# Fitting a minibinder to TonB

How does a small helical protein hold a surface that mixes oily side chains, positively charged arginines and exposed backbone? It has to cover the first, complement the second and offer hydrogen bonds to the third, all in one pose. That is the problem posed by this site on the energy transducer TonB from Hymenobacter.

Target sequence: MCYIKILICGFLFVTGLGQVKAQATYNRWEARPVPAPQSSRASRTQAQQDSARKAAYWNTAPPLRRGIGQRLRANRLFPEDQPYLDFVRRFIRYPVEALRAQTDGTIWLRLSVDATGRVIRITVAENSTPPGAVGEAALLQHARELLQHLRFEPSAAETEEEARISFQIL

Starting binder, 84 residues: QRNNILNLSKEDRRKLYRIIQKIRKILDKLDDEEAYKILESSMKELGFSDTELFERIYKKFQNGEYDQLYFQLKELVEDDEKEQ

Computed backbone of the complex, before any changes:
């Protein structure tokens, strides 16, 4: 009798790893949520949700190692730099006015990063888009908003960092 | 003479947008061979053949960049509709 109880407990422990969650069979398209919000209030809520998603990325990704700009310029990234590339790839958006004007290029931004790892100021270091091109301001605005969300490892003092955003029409 | 999605007609951009909109989430769950077959057949069904554009889209799949193609197409298609 004791062997049967021990075996059952061991079996339930293995199956109790929760692998039978309906998540494998649950299809997001099949279980539609309530209709999407609308109006200008819905637009502000969407912007808050988009900003929260960018911030939340750094809750699970490791903070960035400082000096990434030098490694980007030298084309010699470390494995620790992968979260930067993944963040940009996930959240970069091409403003439609720049798409229409075929305005593309690479923007290097200079970031002031405080001791806790937060971006507190952003200035333009280099911008390969033509000055005054249609959509150039929209590209810059998006790049600044995107890099504002970066999180760096803590340090003894404020540092000056660099990073780049490249816009390419597909 | 750039070779990008702006070279497509409005109709072709709309078709490509519909294809990518439908399948990008499915493609993210498939291995490369399955995703290639589904993407190729979907594009052929709507009048795209083996072209330079198909190869560029497939390369974007391997880099997980179908979302970027979707977002650029979405912006252009929605903007095209405003000109109506």

All structures and effects here come from computation, not experiment. Each step edits the working design, the best so far, and is judged against it. Edits are discarded unless described as kept.

## The binder's opening loop and the edge of the site

Step 1. Binder Asn4, in the opening loop, rests against target Ile169. Is there any binding penalty from valine in place of Asn4?

Prediction: Yes, a penalty. Valine packs on target Leu170 instead, and the shifted binder loses contacts with target Val96 and Arg100. Making this position oily seems not to repay the disturbance.

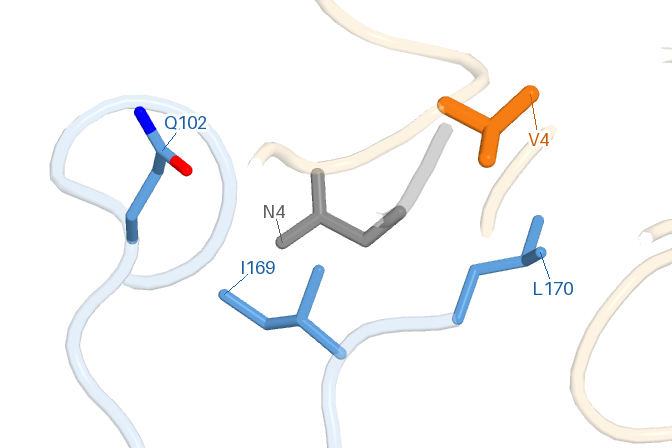
Valine in place of Asn4 near target Gln102, Ile169 and Leu170, with the old side chain gray, the new one orange and target residues blue. Only one of the repeated predictions is pictured each time, with dashes for its possible hydrogen bonds; the text goes by what most predictions agree on, which may be fewer bonds.

Step 2. Next to Asn4, binder Ile5 packs on target Leu170 and shares a backbone hydrogen bond with it. Lys25, in helix 1, touches target Trp29. What is the verdict on leucine in place of both Asn4 and Ile5, with isoleucine in place of Lys25?

Prediction: Unfavorable, with weaker binding. The backbone bond passes to Leu4, Leu5 only grazes the target, and Ile25 finds no steady partner. The loop appears to slip by a residue, though no single edit can be blamed.

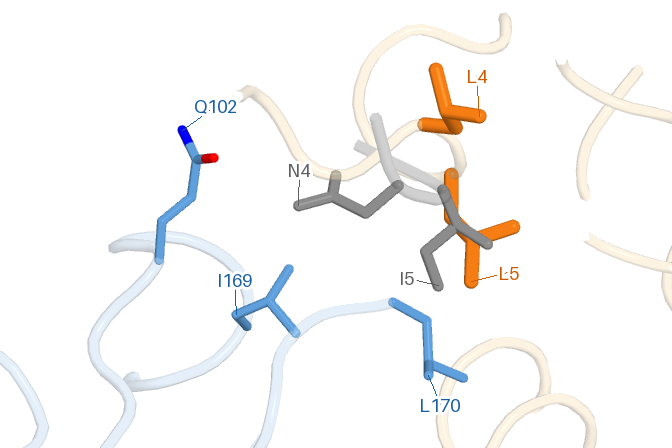
Leucine in place of Asn4 and Ile5, with target Gln102, Ile169 and Leu170.

Step 3. Binder Phe71, in helix 4, lies against target Arg93. Does tyrosine in place of Phe71 help or harm binding?

Prediction: Neither, really. Tyrosine keeps the packing and adds a hydrogen bond to that arginine. A bond that merely replaces bonds to water may be worth little.

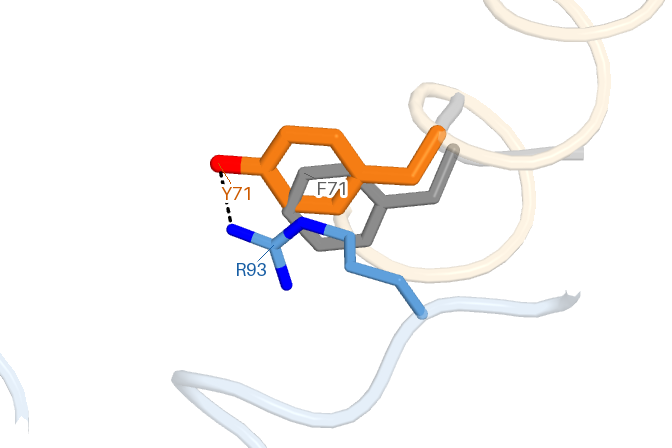
Tyrosine in place of Phe71, with target Arg93.

Step 4. Gln1, at the tip of the binder's loop, has no steady target contact. Does asparagine in place of Gln1 make the binder stick better?

Prediction: No, binding stays roughly where it was. The shorter amide finds no lasting partner either.

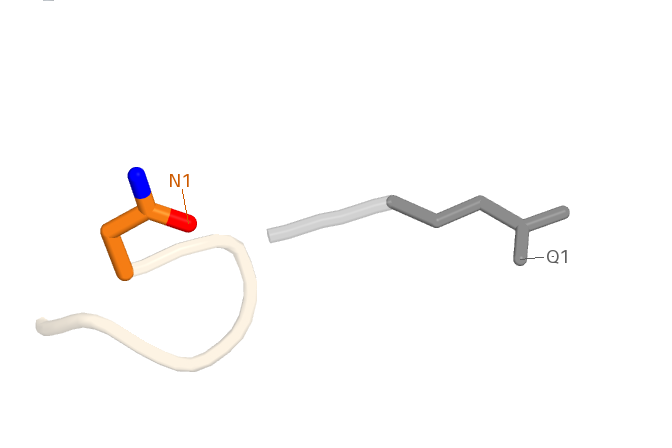
Asparagine in place of Gln1, with no target residue close enough to draw.

Step 5. Binder Ile5 holds target Leu170, Leu6 packs on target Gln102 and Ile169, and Glu75 in helix 4 covers target Val96. Is there a penalty for leucine in place of Ile5, tyrosine in place of Leu6 and serine in place of Glu75?

Prediction: Yes, a large one. Leu5 loses the backbone bond, Tyr6 keeps only target Gln102, and the short Ser75 hardly reaches the surface. Loosening loop and helix together probably explains the size of the loss.

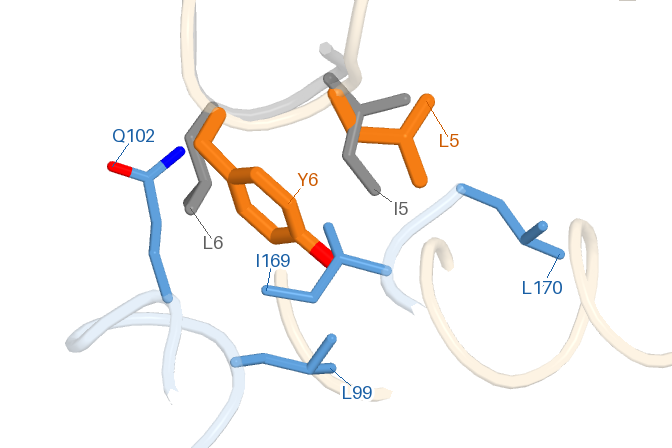
Leucine in place of Ile5 and tyrosine in place of Leu6, with target Leu99, Gln102, Ile169 and Leu170.

Step 6. Return to binder Asn4 and its contact with target Ile169. What is the verdict on tryptophan in place of Asn4?

Prediction: Unfavorable, as binding weakens. The binder adopts a different pose, in which the big ring just brushes target Leu170. As with valine, the added hydrophobic surface seems a poor exchange for asparagine's fit.

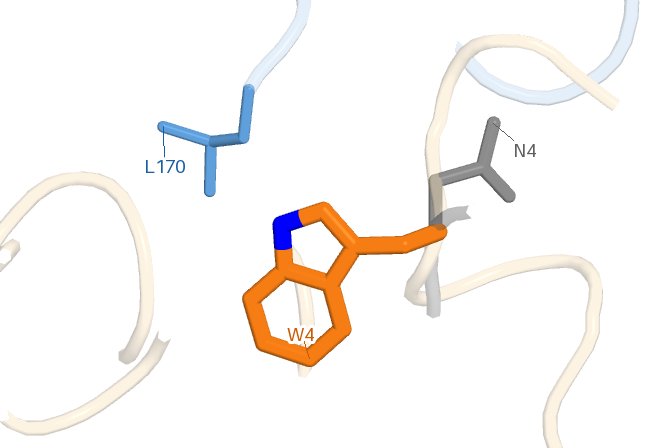
Tryptophan in place of Asn4, with target Leu170.

Step 7. Binder Asn4 meets target Ile169, Ile19 in helix 1 has no steady target contact, and Asp80 in helix 4 forms a salt bridge with target Arg100. Do serine in place of Asn4, alanine in place of Ile19 and glutamate in place of Asp80 help or harm?

Prediction: They harm binding. Ser4 and Glu80 make only glancing contact, and Ala19 stays clear. Binder Glu83 picks up a salt bridge to target Arg100, but Leu76 lets go of that arginine. Keeping a charge evidently need not keep its pairing, although these edits' effects cannot be separated.

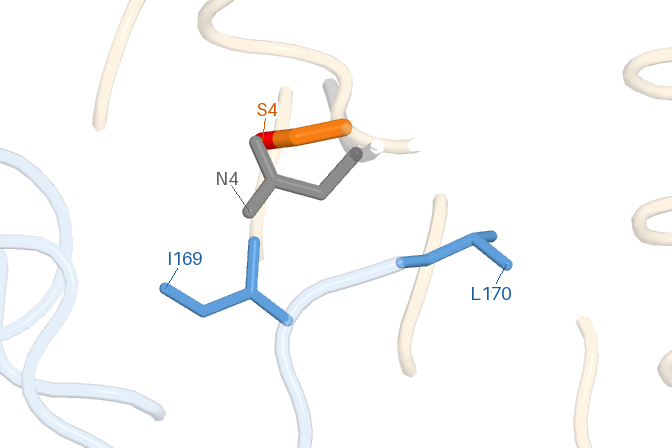
Serine in place of Asn4, with target Ile169 and Leu170.

## The helices and the loop beside them

Step 8. Binder Lys22 and Leu27 in helix 1, and Tyr66 in helix 4, have no steady target contacts. Does the binder stick better with aspartate in place of Lys22, isoleucine in place of Leu27 and phenylalanine in place of Tyr66?

Prediction: Yes, binding improves, and all three edits are kept in the working design. None of the new residues holds the target, so their contacts do not explain the gain. The pose shifts, perhaps through altered charge or internal packing.

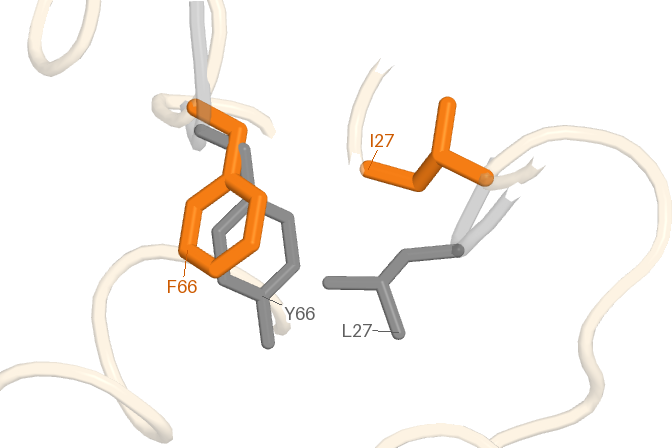
Isoleucine in place of Leu27 and phenylalanine in place of Tyr66, with no target residue close enough to draw.

Step 9. Binder Gln72, in helix 4, packs on target Tyr94, Leu99 and Leu170 and hydrogen-bonds to the backbone of target Gln168 and Leu170. Is there any penalty from asparagine in place of Gln72?

Prediction: Yes, a severe one. Asparagine keeps the other partners but loses both links to target Leu170, and new contacts elsewhere do not compensate. The amide is the same, so glutamine's extra carbon probably supplies the reach needed to bridge the site.

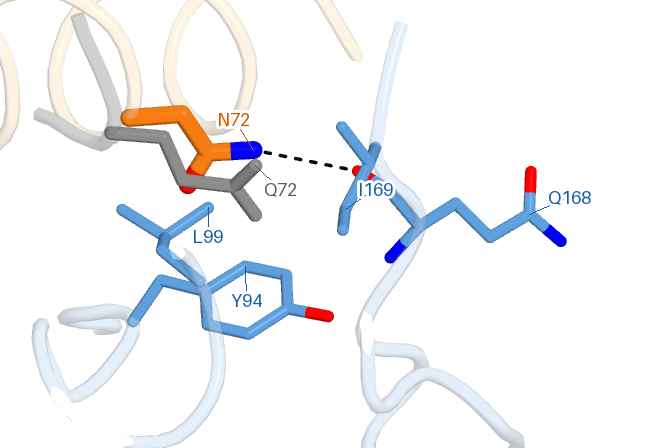
Asparagine in place of Gln72, with target Tyr94, Leu99, Gln168 and Ile169.

Step 10. Binder Gln1 still lacks a steady partner. What is the verdict on asparagine in place of Gln1 in the current working design?

Prediction: Unfavorable this time, with weaker binding. Asn1 has no steady contact, but binder Asn4 loses a hydrogen bond it had been making to target Gln102, while Leu6 gains packing on target Ile169. Since the same edit was neutral earlier, any effect is probably indirect and depends on how the loop sits.

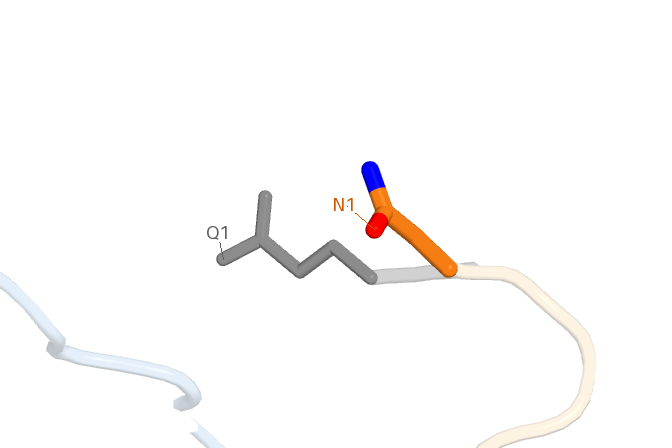
Asparagine in place of Gln1, again with no target residue near enough to draw.

Step 11. Binder Leu76, in helix 4, packs on target Leu99 and Arg100 and makes a backbone hydrogen bond to the arginine. Does tyrosine in place of Leu76 help or harm?

Prediction: It harms binding greatly. Tyrosine keeps both packing partners but loses the bond, while binder Leu6 leaves target Gln102 and Glu75 leaves target Val96. The ring may be too bulky to let the helix settle, even with a new salt bridge from binder Glu83 to target Arg100.

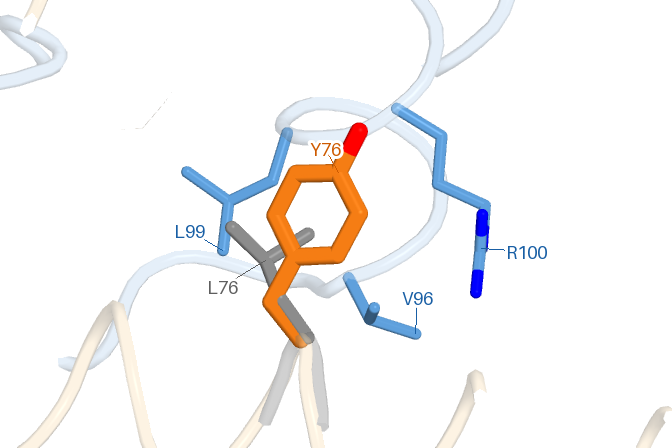
Tyrosine in place of Leu76, with target Val96, Leu99 and Arg100.

Step 12. Binder Leu6 now packs on target Leu99 and Gln102, Leu69 in helix 4 on target Leu170, and Phe71 on target Arg93. Does binding improve with methionine in place of Leu6, phenylalanine in place of Leu69 and tyrosine in place of Phe71?

Prediction: No, it gets worse. Met6 moves to target Arg100, Phe69 stays on target Leu170, and Tyr71 again bonds to target Arg93. Binder Asn4 and Ile5 both lose contacts. Tyr71 alone was neutral earlier, so suspicion falls on the other two edits.

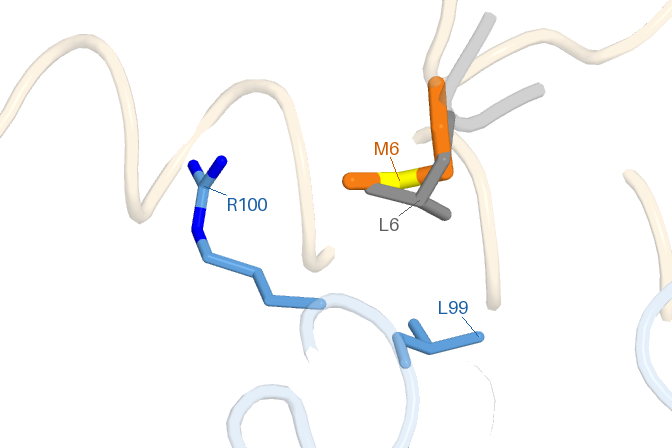
Methionine in place of Leu6, with target Leu99 and Arg100.

## Around the target's C-terminus and farther out

Step 13. Binder Leu69 packs directly on Leu170, the residue that ends the target chain. Is there any penalty from serine in place of Leu69?

Prediction: None; it is a bonus, and Ser69 is kept. Serine scarcely touches target Leu170, which parts from the side chains of binder Glu65 and Gln72 and packs on Arg56 and Ile57 in helix 3. A smaller side chain seems to give the target's tail room to settle against that helix.

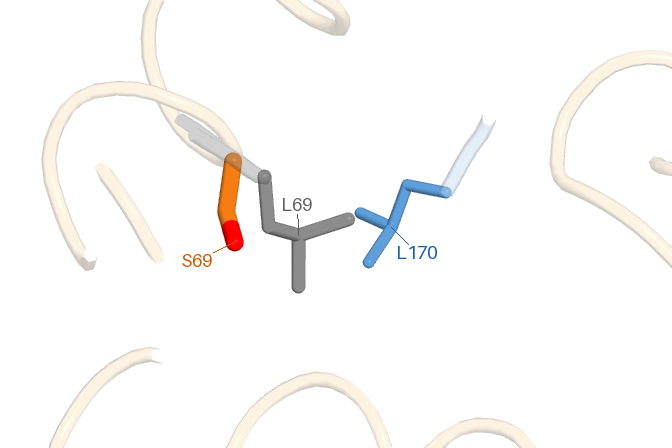
Serine in place of Leu69, with target Leu170.

Step 14. Binder Lys29, in helix 1, makes no steady target contact. What is the verdict on glutamate in place of Lys29?

Prediction: Indifferent, with no real change in binding. Glutamate only skims target Ile4, and binder Asn63 gains a backbone hydrogen bond to target Arg89. Charge seems to matter little at this outlying position.

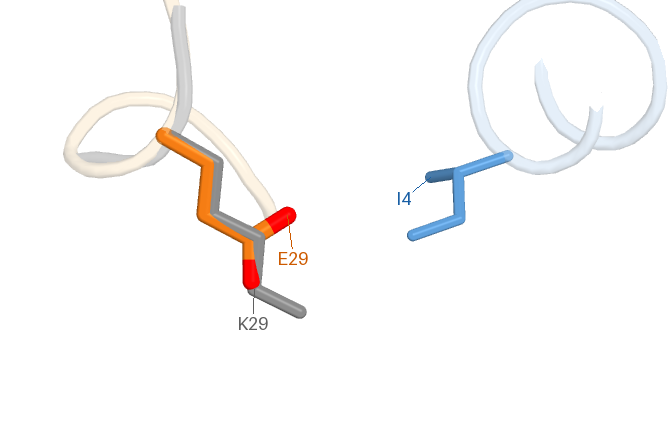
Glutamate in place of Lys29, with target Ile4.

Step 15. Binder Ser69 is in faint contact with target Leu170. Does threonine in place of Ser69 help or harm?

Prediction: Neither, so serine stays. Threonine restores packing on that leucine without improving binding. This fits the idea that position 69 mainly needs to be small.

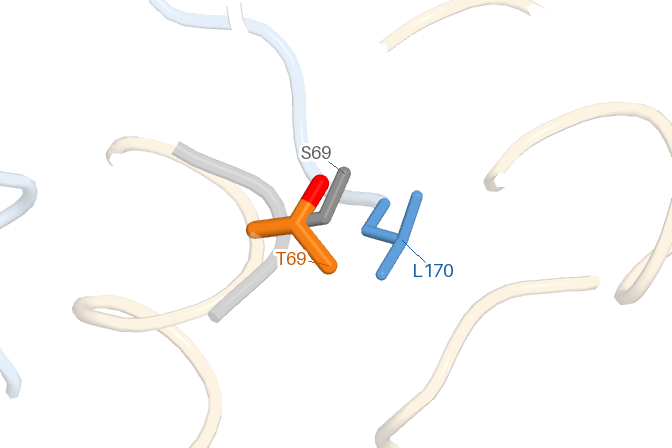
Threonine in place of Ser69, with target Leu170.

Step 16. Binder Gln1 now grazes target Gln102, Leu6 packs on target Leu99, Arg100 and Gln102, and Arg56 lies against target Leu170. Does the binder stick better with serine in place of Gln1, tyrosine in place of Leu6 and lysine in place of Arg56?

Prediction: No, binding becomes much worse. Ser1 has no steady partner, Lys56 keeps its packing, and Tyr6 adds hydrogen bonds to the backbone of target Leu99 and Arg100. Despite further new contacts, binder Leu76 comes off target Arg100 and Asp79 off target Val96. Tyr6 may displace helix 4, but it is never tested alone.

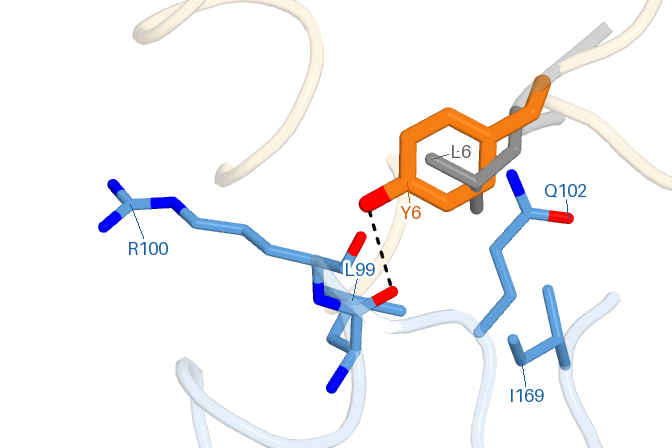
Tyrosine in place of Leu6, with target Leu99, Arg100, Gln102 and Ile169.

## What this target wants

The best design carries Asp22, Ile27, Phe66 and Ser69. It is predicted to bind better than the start, with a confidently modelled interface.

Final binder: QRNNILNLSKEDRRKLYRIIQDIRKIIDKLDDEEAYKILESSMKELGFSDTELFERIYKKFQNGEFDQSYFQLKELVEDDEKEQ

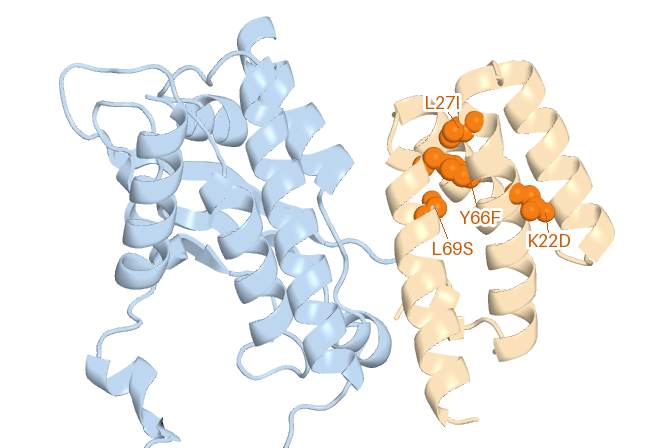
The whole final complex, with the target pale blue, the binder pale orange and the side chains that differ from the start as orange spheres.

In helix 4, the predictions favor glutamine at binder position 72, long enough to bond to the backbone of target Gln168 and Leu170, and leucine at 76 against target Leu99 and Arg100. Binder Asp79 and Asp80 pair with that arginine, Glu75 covers target Val96, and either phenylalanine or tyrosine at 71 suits target Arg93. Position 69 does best with serine or threonine, which apparently let target Leu170 rest on binder Arg56 and Ile57.

In the binder's loop, they favor Asn4 against target Gln102 and Ile169, and Ile5 with its backbone bond to target Leu170. Leu6 is also worth retaining, though it and Ile5 are only ever changed alongside other residues.

The predictions argue against shortening binder Gln72, putting tyrosine at 76 or making position 4 hydrophobic. They also discourage chasing an extra hydrogen bond at the expense of the packing that seats the loop and helix together.